# A Helical Minibinder for the Negative Regulator of Sigma-B

A loop tyrosine, flanked by leucines and prolines, marked the site on this target, the negative regulator of sigma-B, a phosphoserine phosphatase from Bacillaceae. An 85-residue minibinder laid two helices across that patch and the lysines and arginines around it.

Target sequence: MKKNQQLRRMDVFSFQRAKGGQETCGDSFFFEETEDYFVCALADGLGSGVDANKASHAAISEIRSHHALENIEQLFLRANHAMKDKRGAVLTVFFVDYVKKELTCASIGNIRLFFHSATGKLTYPLPQSGYLSGRPQKLKIQTFPCEQGSTFLIHSDGLELRSPRNVGWQLKSTKSAFEQLATSIEEKPTDDVTYLIGTFAR

Starting binder: MEIKEISDDELEVILTKEDGEIILIDVDMSAENEDELIEAFQEVIDELFDLLFSTEDEQLADGIDEAFEILLPKYIAKMEELQAQ

In silico complex, binder last:
Amino acid sequence: MKKNQQLRRMDVFSFQRAKGGQETCGDSFFFEETEDYFVCALADGLGSGVDANKASHAAISEIRSHHALENIEQLFLRANHAMKDKRGAVLTVFFVDYVKKELTCASIGNIRLFFHSATGKLTYPLPQSGYLSGRPQKLKIQTFPCEQGSTFLIHSDGLELRSPRNVGWQLKSTKSAFEQLATSIEEKPTDDVTYLIGTFAR
Amino acid sequence: MEIKEISDDELEVILTKEDGEIILIDVDMSAENEDELIEAFQEVIDELFDLLFSTEDEQLADGIDEAFEILLPKYIAKMEELQAQ
């Protein structure tokens, strides 16, 4: 499934295809814009199919329901608690604060987040290893400058990139980069594939 | 490109340009906790990407891409080691 959403500040393109062309994807994602910020989350449930989707969807539902009143650390605690009766999931969450012009993120597992500054500087926030299992886990929160003109790519491990250079970000629009990546993905991929490309456009 | 293990506490990334010039980047492996490891490796990744976007040398760029893909598993392995303590 491909989707293009133009928000007040952000333009976001999303792609998702389930392993083997199945109807149920083990990945779940959410994004939303408020007056003051943009939030994005991607979760990849352990395994595949319905049980993986239950885990990833539960993690994302905590982000969807609570991002307006709780900080990123509290959101991860909620998502982690939701894993106690599920297979577990990896999770990346980031916020773009429009007032402070900062990106704040946290990542547990193998979801990759890349972002380009308006001047073309590429940043790859390093994740913590492991997954959300319901057991206590320390969280590392990282913050980076992020202003109008910045772009991001967030993706599950089903998208195999050697380097963000291979996406062609600095030479193409985010729409063009989104479409180029989409053409490289098989109709029946060997793993669930989810990616989002976005631009802090306005 | 080559990654050399100097000691248990240090790796060295060796990048070679098309004209034979060598760039050395030291990777501090001495972290005792997750925060220190992230700090040390984030500095290395930032330096690699700064070089990548400032260069027109394709051999250097290819070496940086290769170094990134080799260093990430080493980072994860050390992270898992620290998490097990």

All structures and outcomes here came from computational prediction, and none was measured at the bench. Each candidate made one change to the parent, the best design up to that point, and was compared with it.

## 1. Phe49Leu

Phe49, in the binder's first helix, rested on the target's Leu122 and Tyr124. In predicted binding, Phe49Leu and the parent tied, so the parent stayed. Leucine kept Leu122 and traded Tyr124 for Pro164, suggesting that a nonpolar side chain sufficed here without a ring.

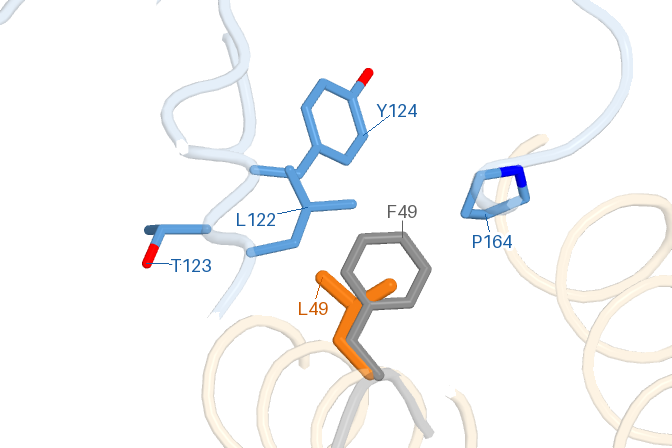
Phe49Leu beside target Leu122, Tyr124 and Pro164, with the old side chain gray, the new one orange and target residues blue. Each close-up shows one of several predicted models, with close polar atoms joined by dashes; the text counts only contacts that most of the models share.

## 2. Tyr75His

Tyr75, in the binder's second helix, lay against the target's Leu126 and Pro127 and hydrogen-bonded to the proline's backbone. Tyr75His weakened predicted binding and was dropped. Histidine only grazed Leu126 and lost the hydrogen bond; its smaller, more polar ring probably covered this nonpolar stretch poorly.

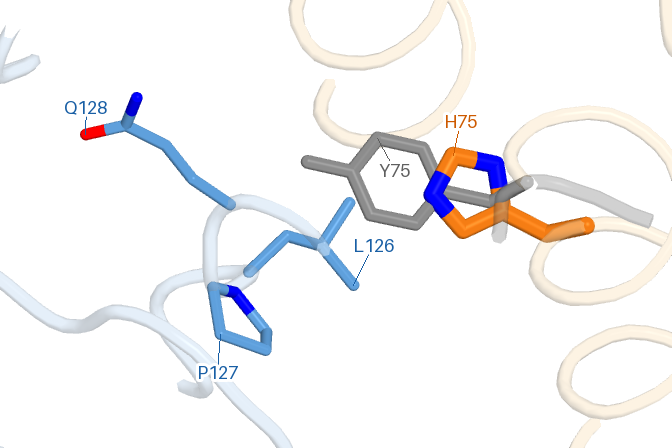
Tyr75His near target Leu126, Pro127 and Gln128.

## 3. Glu69Gln

Binder Glu69, in the second helix, formed a salt bridge with the target's Arg112. The computed verdict on Glu69Gln was steady binding, and the parent was retained. Glutamine hydrogen-bonded instead to the backbone of target Arg162. The charge appeared dispensable when a similarly sized polar group found another partner.

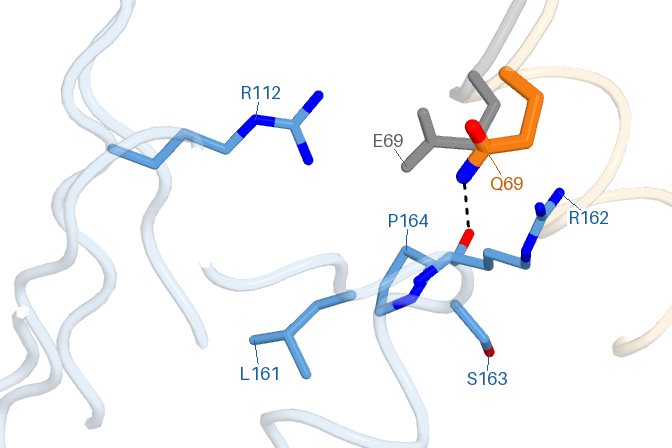
Glu69Gln among target Arg112, Arg162 and Ser163.

## 4. Glu34Asp

Glu34, in the binder's first helix, hydrogen-bonded to the target's Gln128. Against the parent, the predicted advantage went to Glu34Asp, which became the new parent.

The binder shifted, and the shorter acid lay against target Lys140 and formed a salt bridge with it. Binder Ile38 gained contact with Leu126 and Gln142, and Phe41 with Tyr124, although Gln42 and Ile45 each gave up some contact. Both the new charge pair and the reseated helix may have contributed.

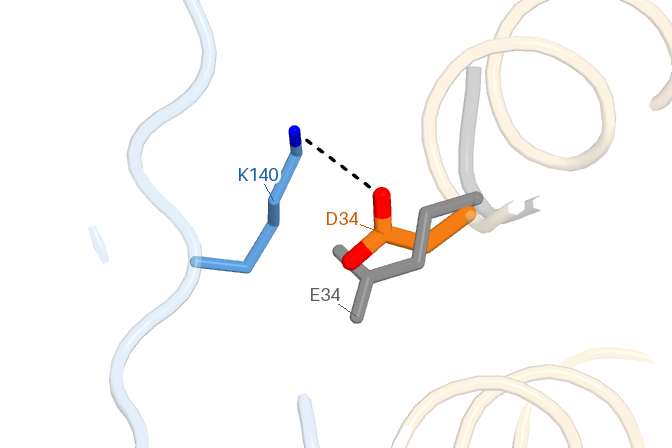
Glu34Asp beside target Lys140, with the old binder laid onto the new pose.

## 5. Asp35Lys

The neighboring binder residue, Asp35, also paired with the target's Lys140. Asp35Lys greatly weakened modelled binding and was discarded. Lysine found no stable partner. Candidate 1 had lost this same bridge without penalty, though before Asp34 was present, so repulsion between the lysines may have mattered more than the missing bridge.

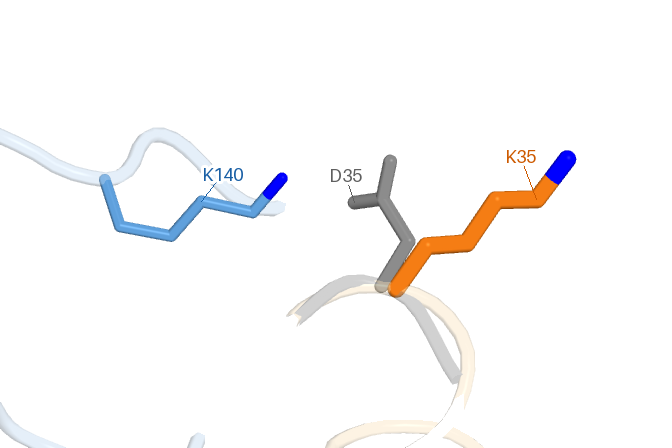
Asp35Lys near target Lys140.

## 6. Glu58Arg

Binder Glu58, in the second helix, made a salt bridge with the target's Arg165. For Glu58Arg, the prediction was much worse binding, and the parent stood. The arginine held no lasting contact, the pose shifted, and even the distant pairing of binder Asp34 with Lys140 was lost. Removing the acid probably released an anchor, with like charges adding to the cost.

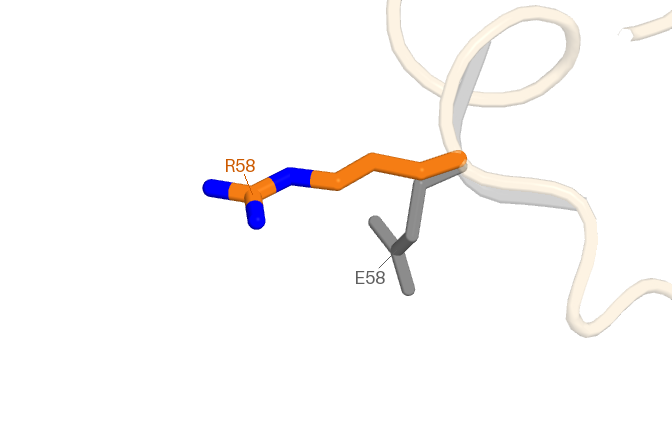
Glu58Arg, with the old binder laid onto the new pose and no target residue close enough to draw.

## 7. Ile38Val

Ile38, in the binder's first helix, touched the target's Leu126, Lys140 and Gln142. The predicted comparison favored Ile38Val, which was carried forward alongside Asp34.

Valine let go of Leu126 but kept Lys140 and Gln142. Elsewhere, binder Phe53 reached Trp169, Met79 moved from Gln128 to Lys140, and Gln83 settled against Lys138. Removing a methyl group may have let both helices sit more comfortably.

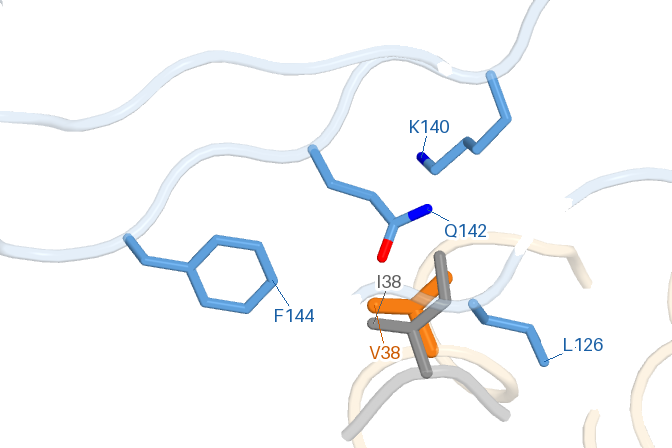
Ile38Val among target Leu126, Lys140, Gln142 and Phe144.

## 8. Gln83Arg

Gln83, near the binder's C terminus, hydrogen-bonded to the target's Gln128 and lay against Lys138, with a backbone hydrogen bond there too. Gln83Arg reduced predicted binding and was not kept. Arginine bonded to Ser129 instead, and binder Asp34 lost Lys140. A longer, positive side chain plausibly suited this lysine-bearing loop less well than a neutral amide.

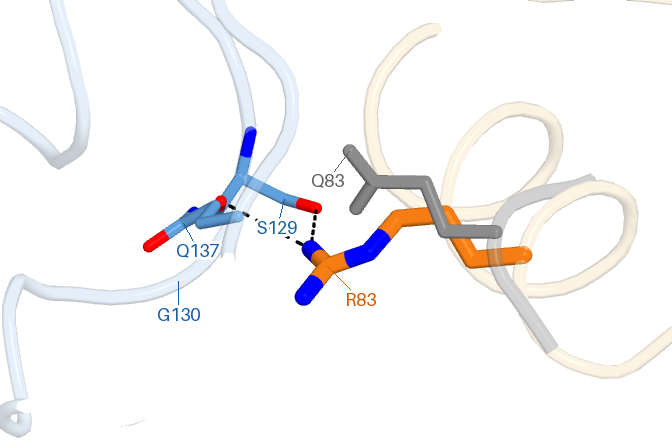
Gln83Arg near target Ser129, Gly130 and Gln137, with the old binder laid onto the new pose.

## 9. Met79Phe

Binder Met79, in the second helix, lay against the target's Leu126 and Lys140. With Met79Phe, computed binding worsened sharply, leaving the parent in place. The ring rested on Gln128 instead, and binder Asp34 switched from Lys140 to Lys138. A rigid ring probably could not fit where the flexible methionine had.

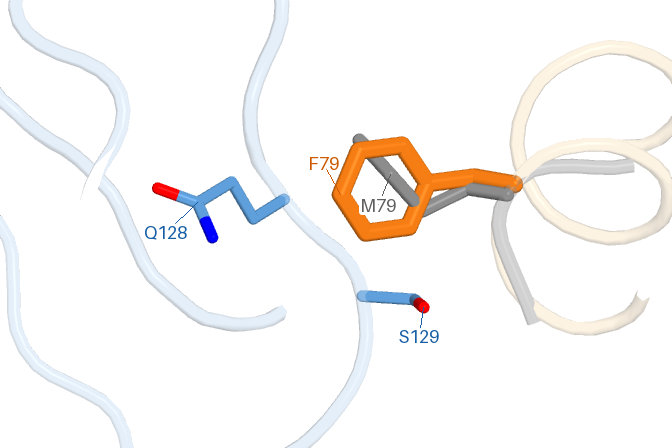
Met79Phe beside target Gln128 and Ser129, with the old binder laid onto the new pose.

## 10. Ile3Val

Ile3, in the binder's first strand, had no regular contact with the target. Between Ile3Val and the parent, the parent held the predicted advantage and remained. Valine likewise stayed clear of the target, while binder Phe53 lost Trp169. The contacts offered no clear explanation, though an indirect effect through the binder's fold was possible.

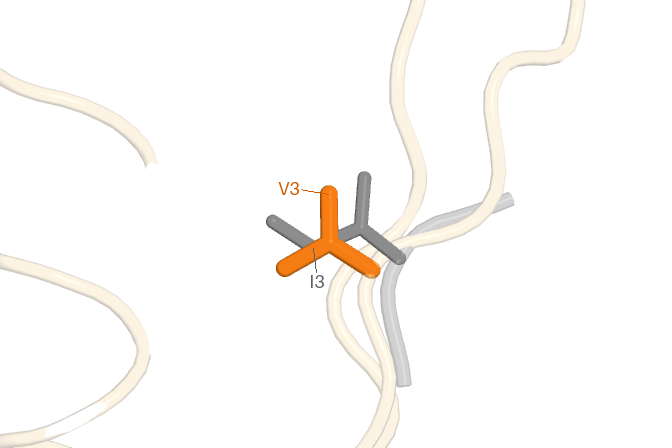
Ile3Val, with no target residue close enough to draw.

## 11. Leu37Gln

Leu37, in the binder's first helix, leaned on the target's Leu126. Leu37Gln markedly weakened predicted binding and was set aside. Glutamine made no stable contact, and binder Phe41 came off Tyr124. Leucine's fit against Leu126 may have helped position the neighboring side chains.

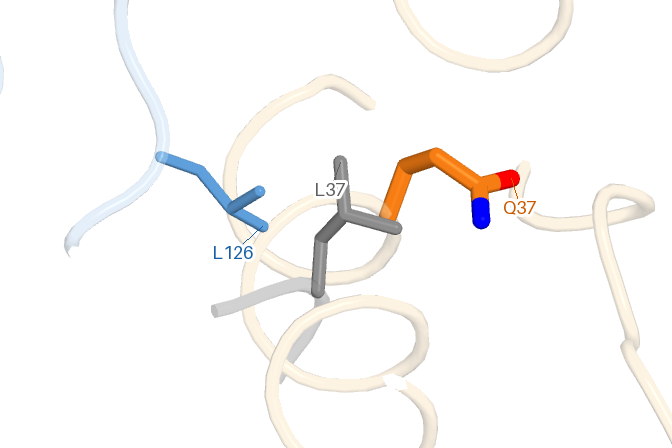
Leu37Gln near target Leu126.

## 12. Glu69Trp

Binder Glu69 still formed its salt bridge with the target's Arg112. The modelled verdict on Glu69Trp was far poorer binding, and the parent stayed. Tryptophan pressed against Arg112, Leu161 and Pro164, but binder Asp34 lost Lys140 and Val38 lost Gln142. Since neutral glutamine had been tolerated in an earlier parent, bulk was a likelier cause than lost charge.

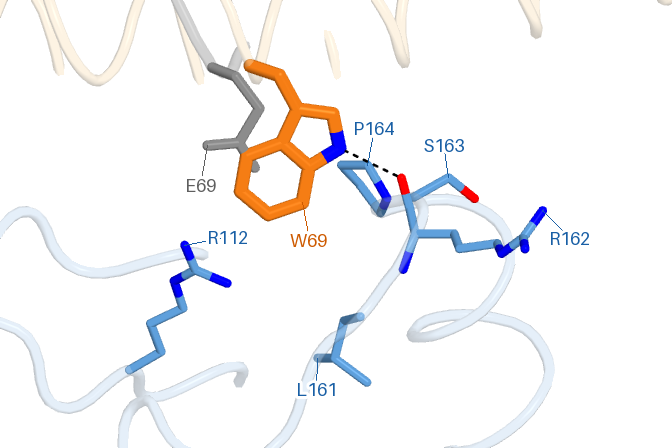
Glu69Trp among target Arg112, Leu161 and Pro164.

## 13. Leu37Met

This change also replaced binder Leu37, a partner of the target's Leu126. In predicted binding, Leu37Met fell far behind the parent and was dropped. Methionine held no steady contact, and binder Met79 lost Lys140. With both a polar and a nonpolar unbranched replacement faring badly, leucine's branched shape seemed to matter.

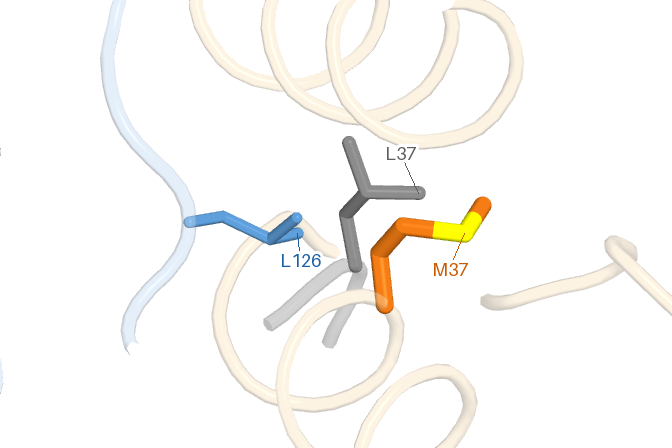
Leu37Met near target Leu126.

## 14. Glu58Trp

Binder Glu58 remained paired with the target's Arg165 in the parent. Glu58Trp was predicted to weaken binding greatly and was not adopted. Tryptophan could in principle stack on an arginine, but it made no lasting contact. Because neutral and positive replacements both did badly, loss of the acid was the simplest explanation, although both were also larger.

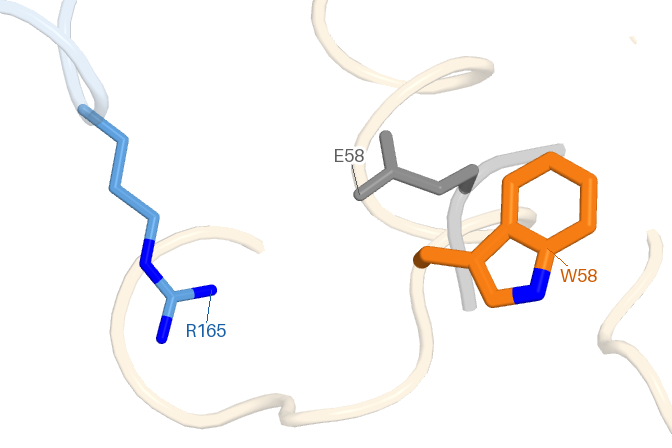
Glu58Trp near target Arg165.

## 15. Phe41Met

Phe41, in the binder's first helix, covered the target's Tyr124 and Leu126. Under Phe41Met, computed binding deteriorated severely, and the parent was kept. Methionine lost Tyr124 and merely brushed Leu126. Spanning both residues probably required the ring's broad face.

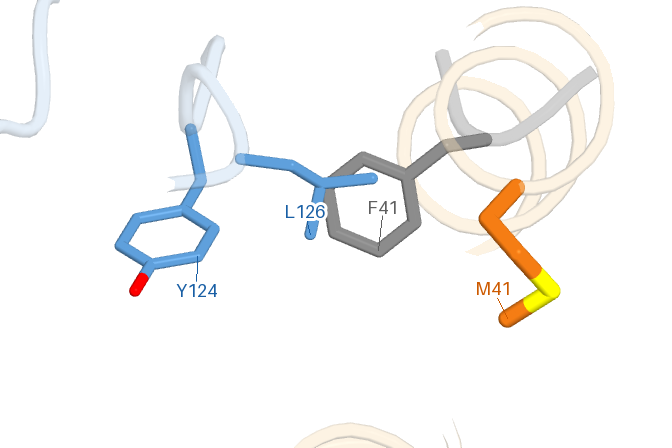
Phe41Met near target Tyr124 and Leu126.

## The resulting design

The best design overall was candidate 7, carrying Glu34Asp and Ile38Val. It was predicted to bind far better than the starting binder, with a confidently modelled interface.

Final binder: MEIKEISDDELEVILTKEDGEIILIDVDMSAENDDELVEAFQEVIDELFDLLFSTEDEQLADGIDEAFEILLPKYIAKMEELQAQ

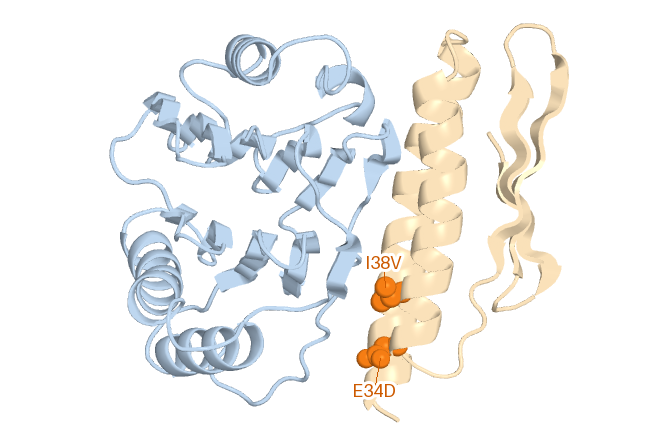
The final complex, with the target pale blue, the binder pale orange and the side chains that differ from the start as orange spheres.

## What the target wanted from a binder

The predictions favored close nonpolar cover over the target's Tyr124 and Leu126: a branched leucine at binder position 37, large rings at 41 and 75, and a flexible methionine at 79. Binder Phe68 and Leu72 also met Tyr124, and Leu52 and Phe53 met Arg165, but these were never varied. Position 49 accepted phenylalanine or leucine.

Around that core, the predictions favored acids facing the target's basic residues, with aspartates at binder positions 34 and 35 for Lys140 and glutamate at 58 for Arg165. Valine was preferred to isoleucine at 38, and glutamine to arginine at 83, while position 69 took glutamate or glutamine.

They disfavored positive charges at 35, 58 and 83, bulky rings at 58, 69 and 79, and replacements at 37, 41 or 75 that uncovered Leu126. Even shortening binder Ile3, away from the interface, carried a predicted cost.